The target was the bacterial ATP-dependent DNA helicase RecQ.

Target sequence: MNSIVFIDIEVEPISNRILDIGSIKDNGSSFHSNSISGFIGFLRDTKFICGHNILNHDLKYIQKNLVDAGISQPNIIDTLFLSPLLFPTKPYHHLLKDDKLQTEELNNPLNDSIKAKDLFFDEIAAFNQTDDSLKQIFYLLLDDKKEFQSFFDYTSYKSNDSKLEMIIQNTFYSEICSQ

Starting nanobody, numbered sequentially along the chain: EVQLQASGGGLVQAGGSLRLSCAASGRTSKIRAMAWFRQAPGKEREFVTAIYLPYDLASYTDSVKGRFTISRDNAKNTVYLEMNSLKPEDTAVYYCATITKAGTAEEELLGGAAYWGQGTQVTVSS

Predicted structure:
Amino acid sequence: MNSIVFIDIEVEPISNRILDIGSIKDNGSSFHSNSISGFIGFLRDTKFICGHNILNHDLKYIQKNLVDAGISQPNIIDTLFLSPLLFPTKPYHHLLKDDKLQTEELNNPLNDSIKAKDLFFDEIAAFNQTDDSLKQIFYLLLDDKKEFQSFFDYTSYKSNDSKLEMIIQNTFYSEICSQ
Amino acid sequence: EVQLQASGGGLVQAGGSLRLSCAASGRTSKIRAMAWFRQAPGKEREFVTAIYLPYDLASYTDSVKGRFTISRDNAKNTVYLEMNSLKPEDTAVYYCATITKAGTAEEELLGGAAYWGQGTQVTVSS
Repeated sequence: MNSIVFIDIEVEPISNRILDIGSIKDNGSSFHSNSISGFIGFLRDTKFICGHNILNHDLKYIQKNLVDAGISQPNIIDTLFLSPLLFPTKPYHHLLKDDKLQTEELNNPLNDSIKAKDLFFDEIAAFNQTDDSLKQIFYLLLDDKKEFQSFFDYTSYKSNDSKLEMIIQNTFYSEICSQ
Repeated sequence: EVQLQASGGGLVQAGGSLRLSCAASGRTSKIRAMAWFRQAPGKEREFVTAIYLPYDLASYTDSVKGRFTISRDNAKNTVYLEMNSLKPEDTAVYYCATITKAGTAEEELLGGAAYWGQGTQVTVSS
């Protein structure tokens, strides 16, 4: 069972006090409150925690509460890190939509958590459409990186690492040699 | 398999600051958390703080919250303990330790530590 919750946290810029918390689970249940204890209770029994830029922003504001609740090694997925990997040729239209909507909807972290959910499932779809040799390269290079490991765990994607050099050569050799 | 070298202790006046370092070498890929413990003369070794890999989530005992900060460097081989607003009751030998079992609760860290450093003395004069 790969339960996942999408989160966004609004903090006061000077004090770094949490003003509001928005989150939504993949089953549609949602939470929108400034209650940290209520939020921790909402996270219980979910396997994955996902957000946009969560590794460099949201996590630091809730880390104490996570550890105090026994969630010291969460499975974190960050849509910001996945986006350049999975949408390398797309213009910023997905990111610009997110930026635009985020700007117009400041102070509503539930809506921002929903945007993260939508982006994540777009990223799942893009990964599923990615060529198999490129998927293998992504996995073999990134599975041991904290920014990507939980994404591969979520998808249950695995690859044989004994062939990395051969896979890279086969994937890119025709690009080099055909010139 | 893991060797730990703690350093940075010393003598400091109350209200002062110190920075401890704990450098790990050997088979460090199995480390799931690194922790600091301290032992004052005549007392049991007690938990001070821990940092949980890979996201560097931190936990602190109540008496040091707001004064101590645990961090890890980019190489992820060295953990630091920044100690500010030091008090005479912070006087102790400080030990770093590694935990290799995932999901170890704070109260289980002492018994669950796999490897220990030799300790560094911190003395806070009044």

All structures and binding effects described here came from computation, and none was measured.

The A33S variant was predicted to bind more strongly than the starting nanobody. In CDR1, A33 had made no lasting contact, whereas serine added a small hydroxyl that hydrogen-bonded to target Q73. The pose also shifted: binder K30 and R32 formed salt bridges with target D143 and D153, respectively, and R32 settled against target Q149. Binder R32 and L53 gave up backbone hydrogen bonds to target Q73, and binder Y52 left target S72. The gain may have come from this rearrangement as well as the new bond. This design became the baseline.

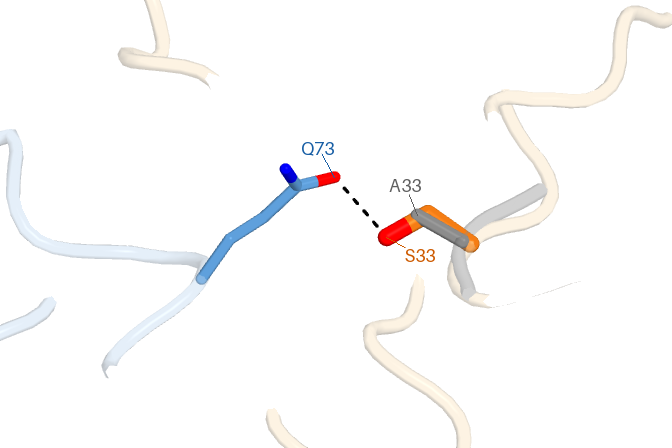
A33S beside target Q73, with the old binder laid onto the new pose, the old side chain gray, the new one orange and the target blue. These views use one predicted model apiece and draw its polar contacts as dashes; the text follows the consensus of the predictions, so the two can differ.

With L57W in CDR2, the binder was predicted to hold the target about as firmly as the baseline did. Leucine had rested against target Q63, V67 and P74. The larger tryptophan also reached target L59, L66 and S72 and hydrogen-bonded to Q63. However, binder Y55 lost its contact with target P74, and binder T104 its backbone bond to target Q73, which may have cancelled the benefit. L57 stayed.

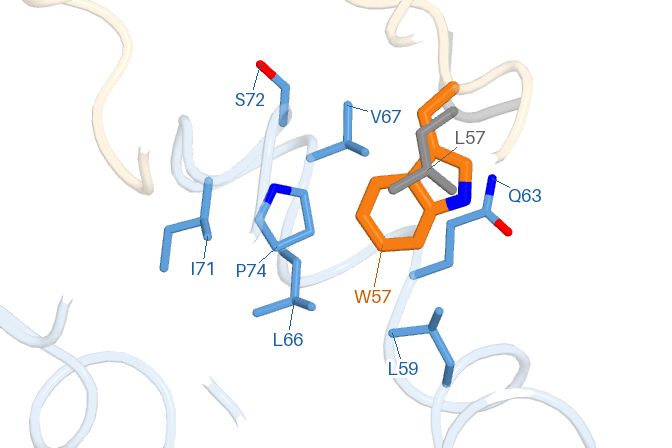
L57W among target L59, Q63, L66, V67, S72 and P74.

P54R in CDR2 greatly weakened predicted binding. Proline had only grazed target K146 and Q149, and the arginine variant had no reliable pose from which to read contacts. Proline's rigid ring may have shaped the loop, and a long, positive side chain may have been unwelcome near target K146. The mutation was dropped.

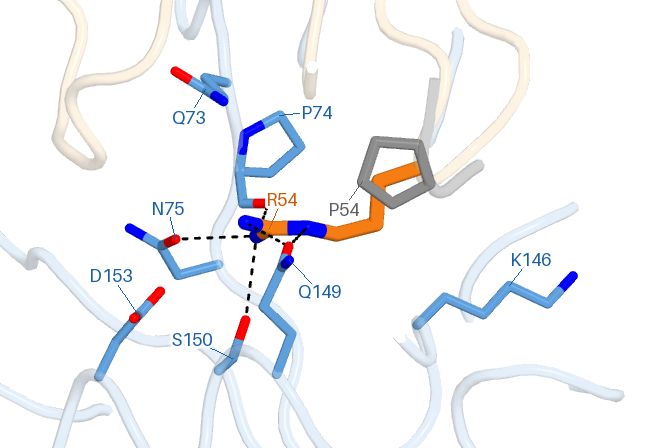
P54R with target Q73, P74, K146, Q149 and D153.

A105Y in CDR3 was expected to strengthen binding. Alanine had no stable contact, while tyrosine lay against target I71 and hydrogen-bonded to the backbone of target D45. Next door, binder T104 replaced its earlier bond to target Q73 with backbone-to-backbone bonds to target S72 and Q73, and also bonded to target N75. The ring probably covered the hydrophobic isoleucine and helped seat CDR3 along this target loop. A105Y joined the baseline.

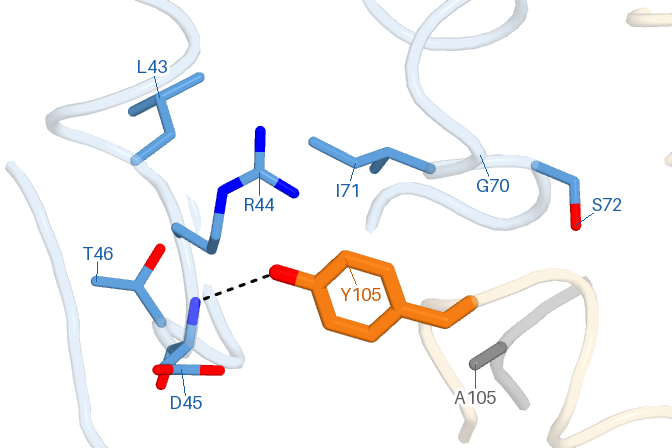
A105Y near target L43, D45, T46 and I71.

Introduced into that baseline, E106T produced a further gain in computed binding. The CDR3 glutamate had bonded only through its backbone, to the backbone of target G70. Threonine kept that link and added hydrogen bonds to the G70 backbone and to target S72. A hydroxyl held close to the main chain seemed to suit these closely paired loops better than a long, charged side chain. E106T was carried forward with A33S and A105Y.

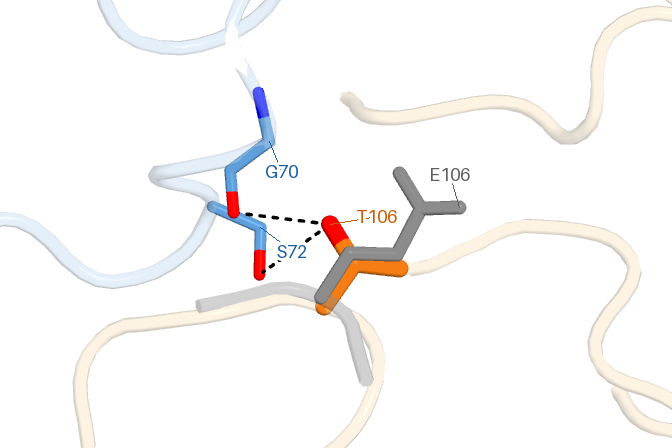
E106T beside target G70 and S72.

For R32Q in CDR1, the predicted effect on binding was unfavorable. Arginine had leaned on target Q149 and formed a salt bridge with target D153, both helical residues. Neutral glutamine hydrogen-bonded to Q149 but could not replace the charge pair. That loss apparently outweighed the new bonds, including one from binder Y55 to the backbone of target I76. R32 was retained.

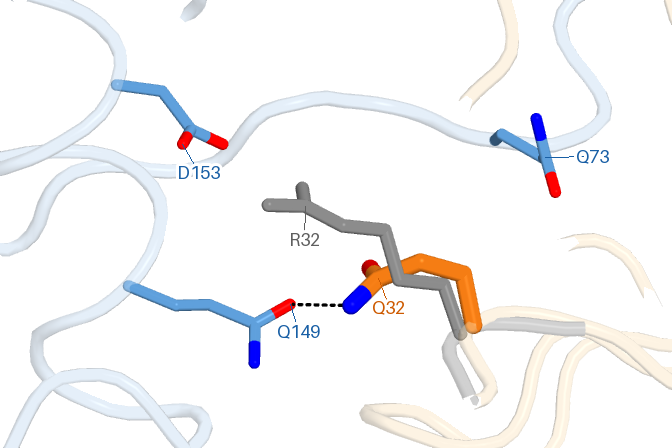
R32Q with target Q73, Q149 and D153.

The S33R variant was modelled as a far weaker binder than the baseline. Serine had hydrogen-bonded to target Q73, but with arginine the nanobody could not be placed with any certainty. Crowding was a plausible cause, since arginine is much longer, although there were no contacts to confirm it. S33 stayed.

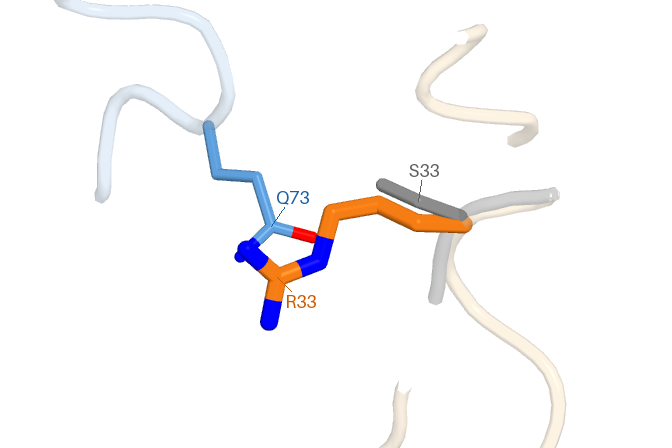
S33R near target Q73, with the variant laid onto the earlier design's pose.

With Y105V, the binder was predicted to hold the target much less firmly. In the current baseline, tyrosine's only contact was with target I71. Valine kept it, touched target L43 and T46, and paired its backbone with that of T46. Meanwhile, binder T104 lost its backbone pairing with target S72 and Q73, and binder Y55 came off target K146. The smaller residue seemed to gain its local contacts by drawing CDR3 out of register. Y105 was kept.

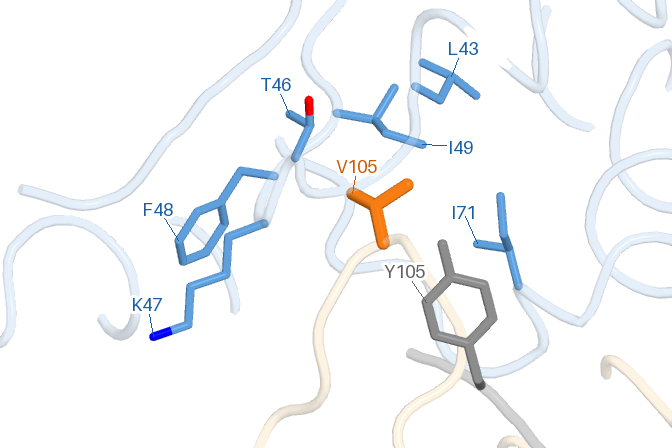
Y105V near target L43, T46 and I71, with the old binder laid onto the new pose.

Y52L in CDR2 sharply weakened computed binding. Tyrosine had lain against target Q73 and P74 and hydrogen-bonded to the P74 backbone. The leucine design gave no trustworthy pose. Leucine has neither a flat ring nor a hydroxyl, and either could have mattered against this partly polar loop. The baseline was unchanged.

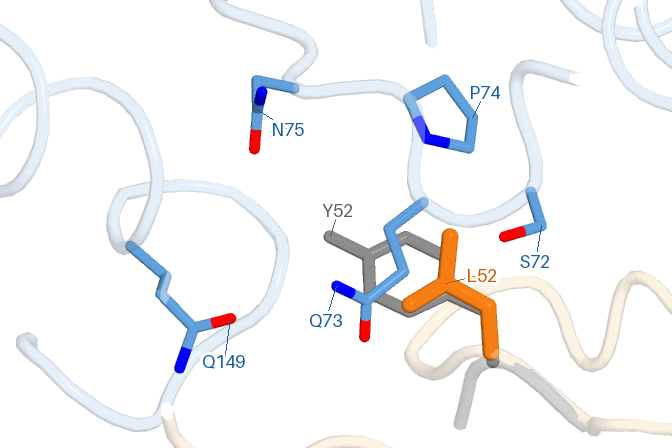
Y52L near target Q73, P74 and N75, with the variant laid onto the earlier design's pose.

P54L was expected to weaken binding. Leucine pressed against target K146 and Q149, which proline had only brushed, so the contacts did not explain the loss. Taken with P54R, the result suggested that proline's value lay in restraining the CDR2 backbone between binder Y52 and Y55. P54 stayed.

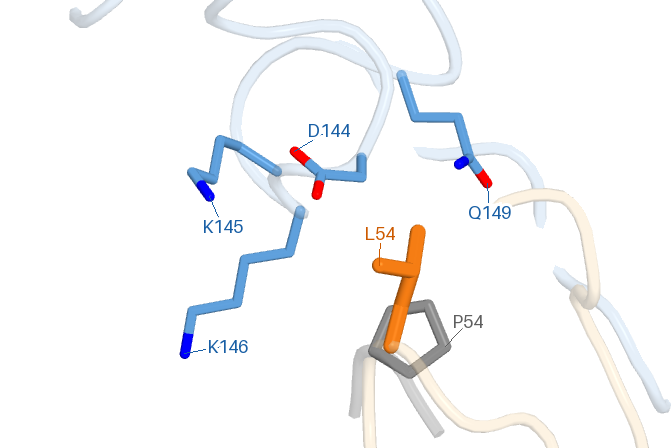
P54L with target D144, K145, K146 and Q149.

Introduced into the baseline, T106S produced a loss in predicted binding. Serine preserved threonine's hydrogen bonds to target G70 and S72 and even nestled against G70, so no missing contact accounted for it. Threonine's extra methyl group may have helped hold the hydroxyl and backbone in a bonding geometry. T106 was retained.

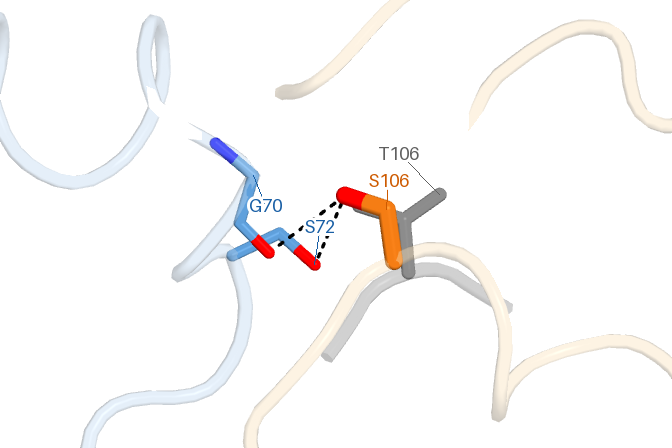
T106S beside target G70 and S72.

For L57V, the computed effect was strongly unfavorable. Valine still met Q63 and V67 on the target helix but, being a carbon shorter, no longer reached target P74. Leucine and tryptophan had both spanned the helix and this loop residue, which suggested that reach mattered here as well as hydrophobicity. The mutation was set aside.

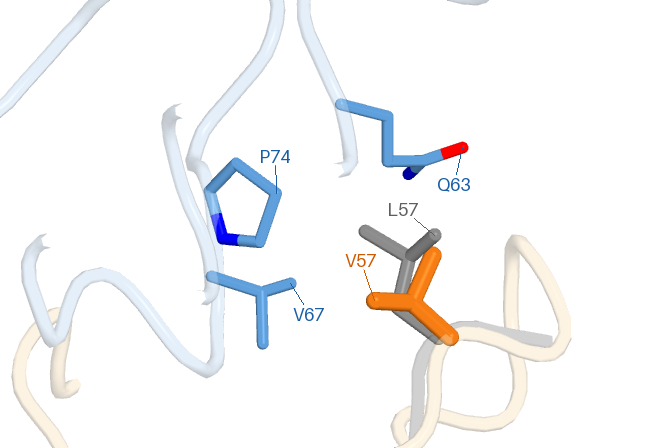
L57V with target Q63, V67 and P74.

The R32T variant was predicted to be a weaker binder than the baseline. Short, neutral threonine only skimmed target Q73 and Q149, giving up arginine's close contact with Q149 and its salt bridge to target D153. As with R32Q, the likely lesson was that this position benefited from a positive charge on a long side chain. R32 stayed.

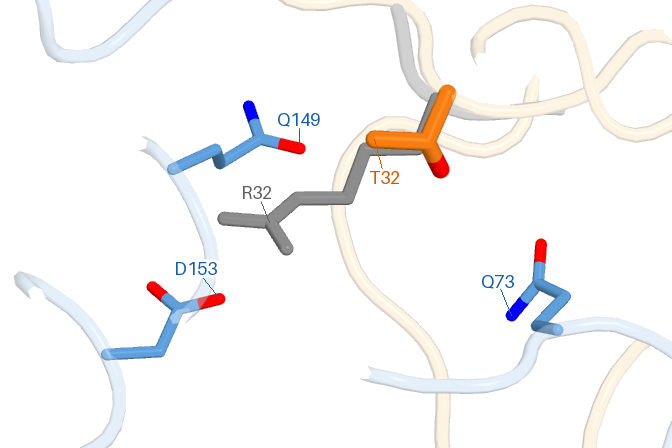
R32T with target Q73, Q149 and D153.

With T106Y, the modelled binder held the target less firmly. Tyrosine rested on target S72 but lost threonine's hydrogen bonds to target G70 and S72, including the backbone pairing. Its hydroxyl probably sat too far out to substitute, and a new bond from binder T104 to the backbone of target K47 did not appear to compensate. It was not adopted.

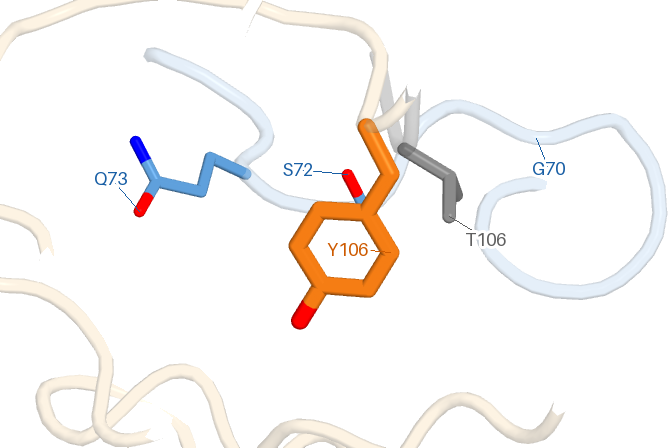
T106Y beside target G70, S72 and Q73.

T106I also weakened predicted binding. Isoleucine is branched like threonine but has no hydroxyl. It lost the bonds to target G70 and was left with a backbone hydrogen bond to target S72, although binder Y105 gained contact with G70. Branching alone thus seemed insufficient, just as a hydroxyl alone had in serine. T106 remained.

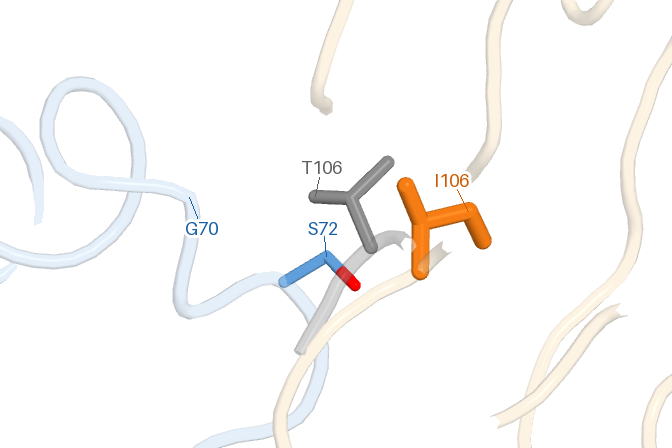
T106I beside target G70 and S72.

T104Q in CDR3 was expected to leave binding about unchanged. Glutamine kept the backbone pairing with target S72 and Q73. It exchanged threonine's bond to target N75 for bonds to the backbones of target T46 and N75, and lay against target K47 and I71. Binder A102 also gained a backbone bond to N75, and binder Y105 touched T46. These additions brought no clear benefit, perhaps because the shared backbone pairing mattered most and ordering a flexible glutamine carried a cost. The baseline kept T104.

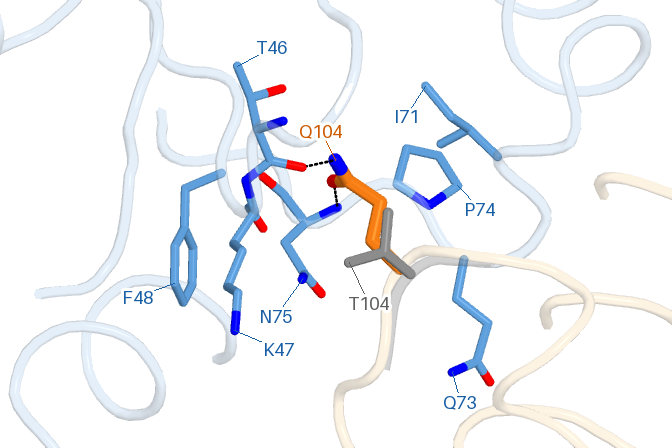
T104Q among target T46, K47, I71, Q73 and N75.

Introduced into the baseline, Y52R produced a large loss in computed binding. No dependable pose emerged to compare with tyrosine's fit against target Q73 and P74. Neither a charged hydrogen-bond donor nor the earlier hydrophobic leucine had replaced tyrosine, which suggested that the site favored a ring and a polar tip together. Y52 stayed.

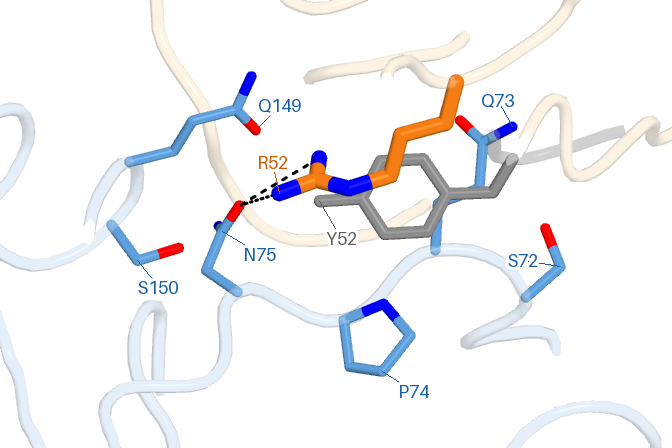
Y52R near target Q73, P74 and Q149, with the variant laid onto the earlier design's pose.

For S33Q, the predicted effect was strongly unfavorable. Glutamine hydrogen-bonded to target Q73, as serine had, and also lay against it, so the contacts alone gave no explanation. Together with S33R, the result pointed to limited room at this position. S33 was kept.

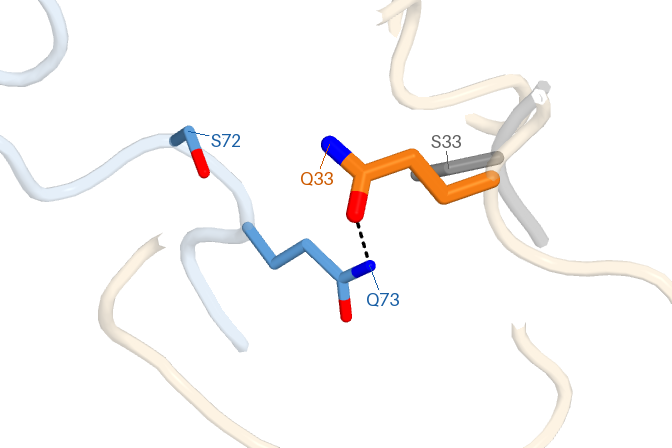
S33Q beside target S72 and Q73.

The best design overall carried A33S, A105Y and E106T. It was predicted to bind far better than the starting nanobody, and its interface was modelled with confidence.

Final sequence: EVQLQASGGGLVQAGGSLRLSCAASGRTSKIRSMAWFRQAPGKEREFVTAIYLPYDLASYTDSVKGRFTISRDNAKNTVYLEMNSLKPEDTAVYYCATITKAGTYTEELLGGAAYWGQGTQVTVSS

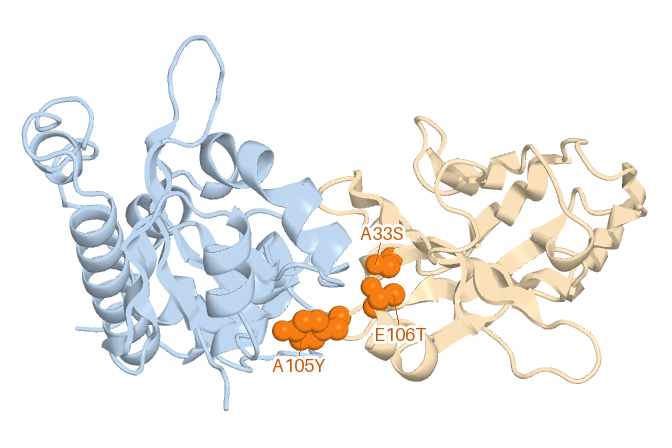
The whole final complex, with the target pale blue, the binder pale orange and the A33S, A105Y and E106T side chains as orange spheres.

Overall, the predictions favored a binder that gripped the target's G70 to N75 stretch with all three CDRs. In CDR1, they favored a small hydrogen-bonding serine at 33 for target Q73 and a long, positive arginine at 32 for target D153, while the unvaried K30 paired with target D143. In CDR2, they favored tyrosine at 52 against target Q73 and P74, proline at 54, and a hydrophobic residue at 57 long enough to span target V67 and P74. Binder Y55, also unvaried, covered a largely hydrophobic patch of target L55, L59, P74 and I76. In CDR3, they favored backbone pairing with target S72 and Q73 at 104, where threonine and glutamine served about equally, tyrosine at 105 over target I71, and threonine's branched, hydroxyl-bearing side chain at 106 for target G70 and S72.

The predictions argued against enlarging binder residue 33, removing the charge at 32, replacing Y52, P54 or T106, and shortening 57 or 105. Extra contacts alone were a poor guide to predicted binding, especially when they came at the expense of CDR3's backbone bonds to the target.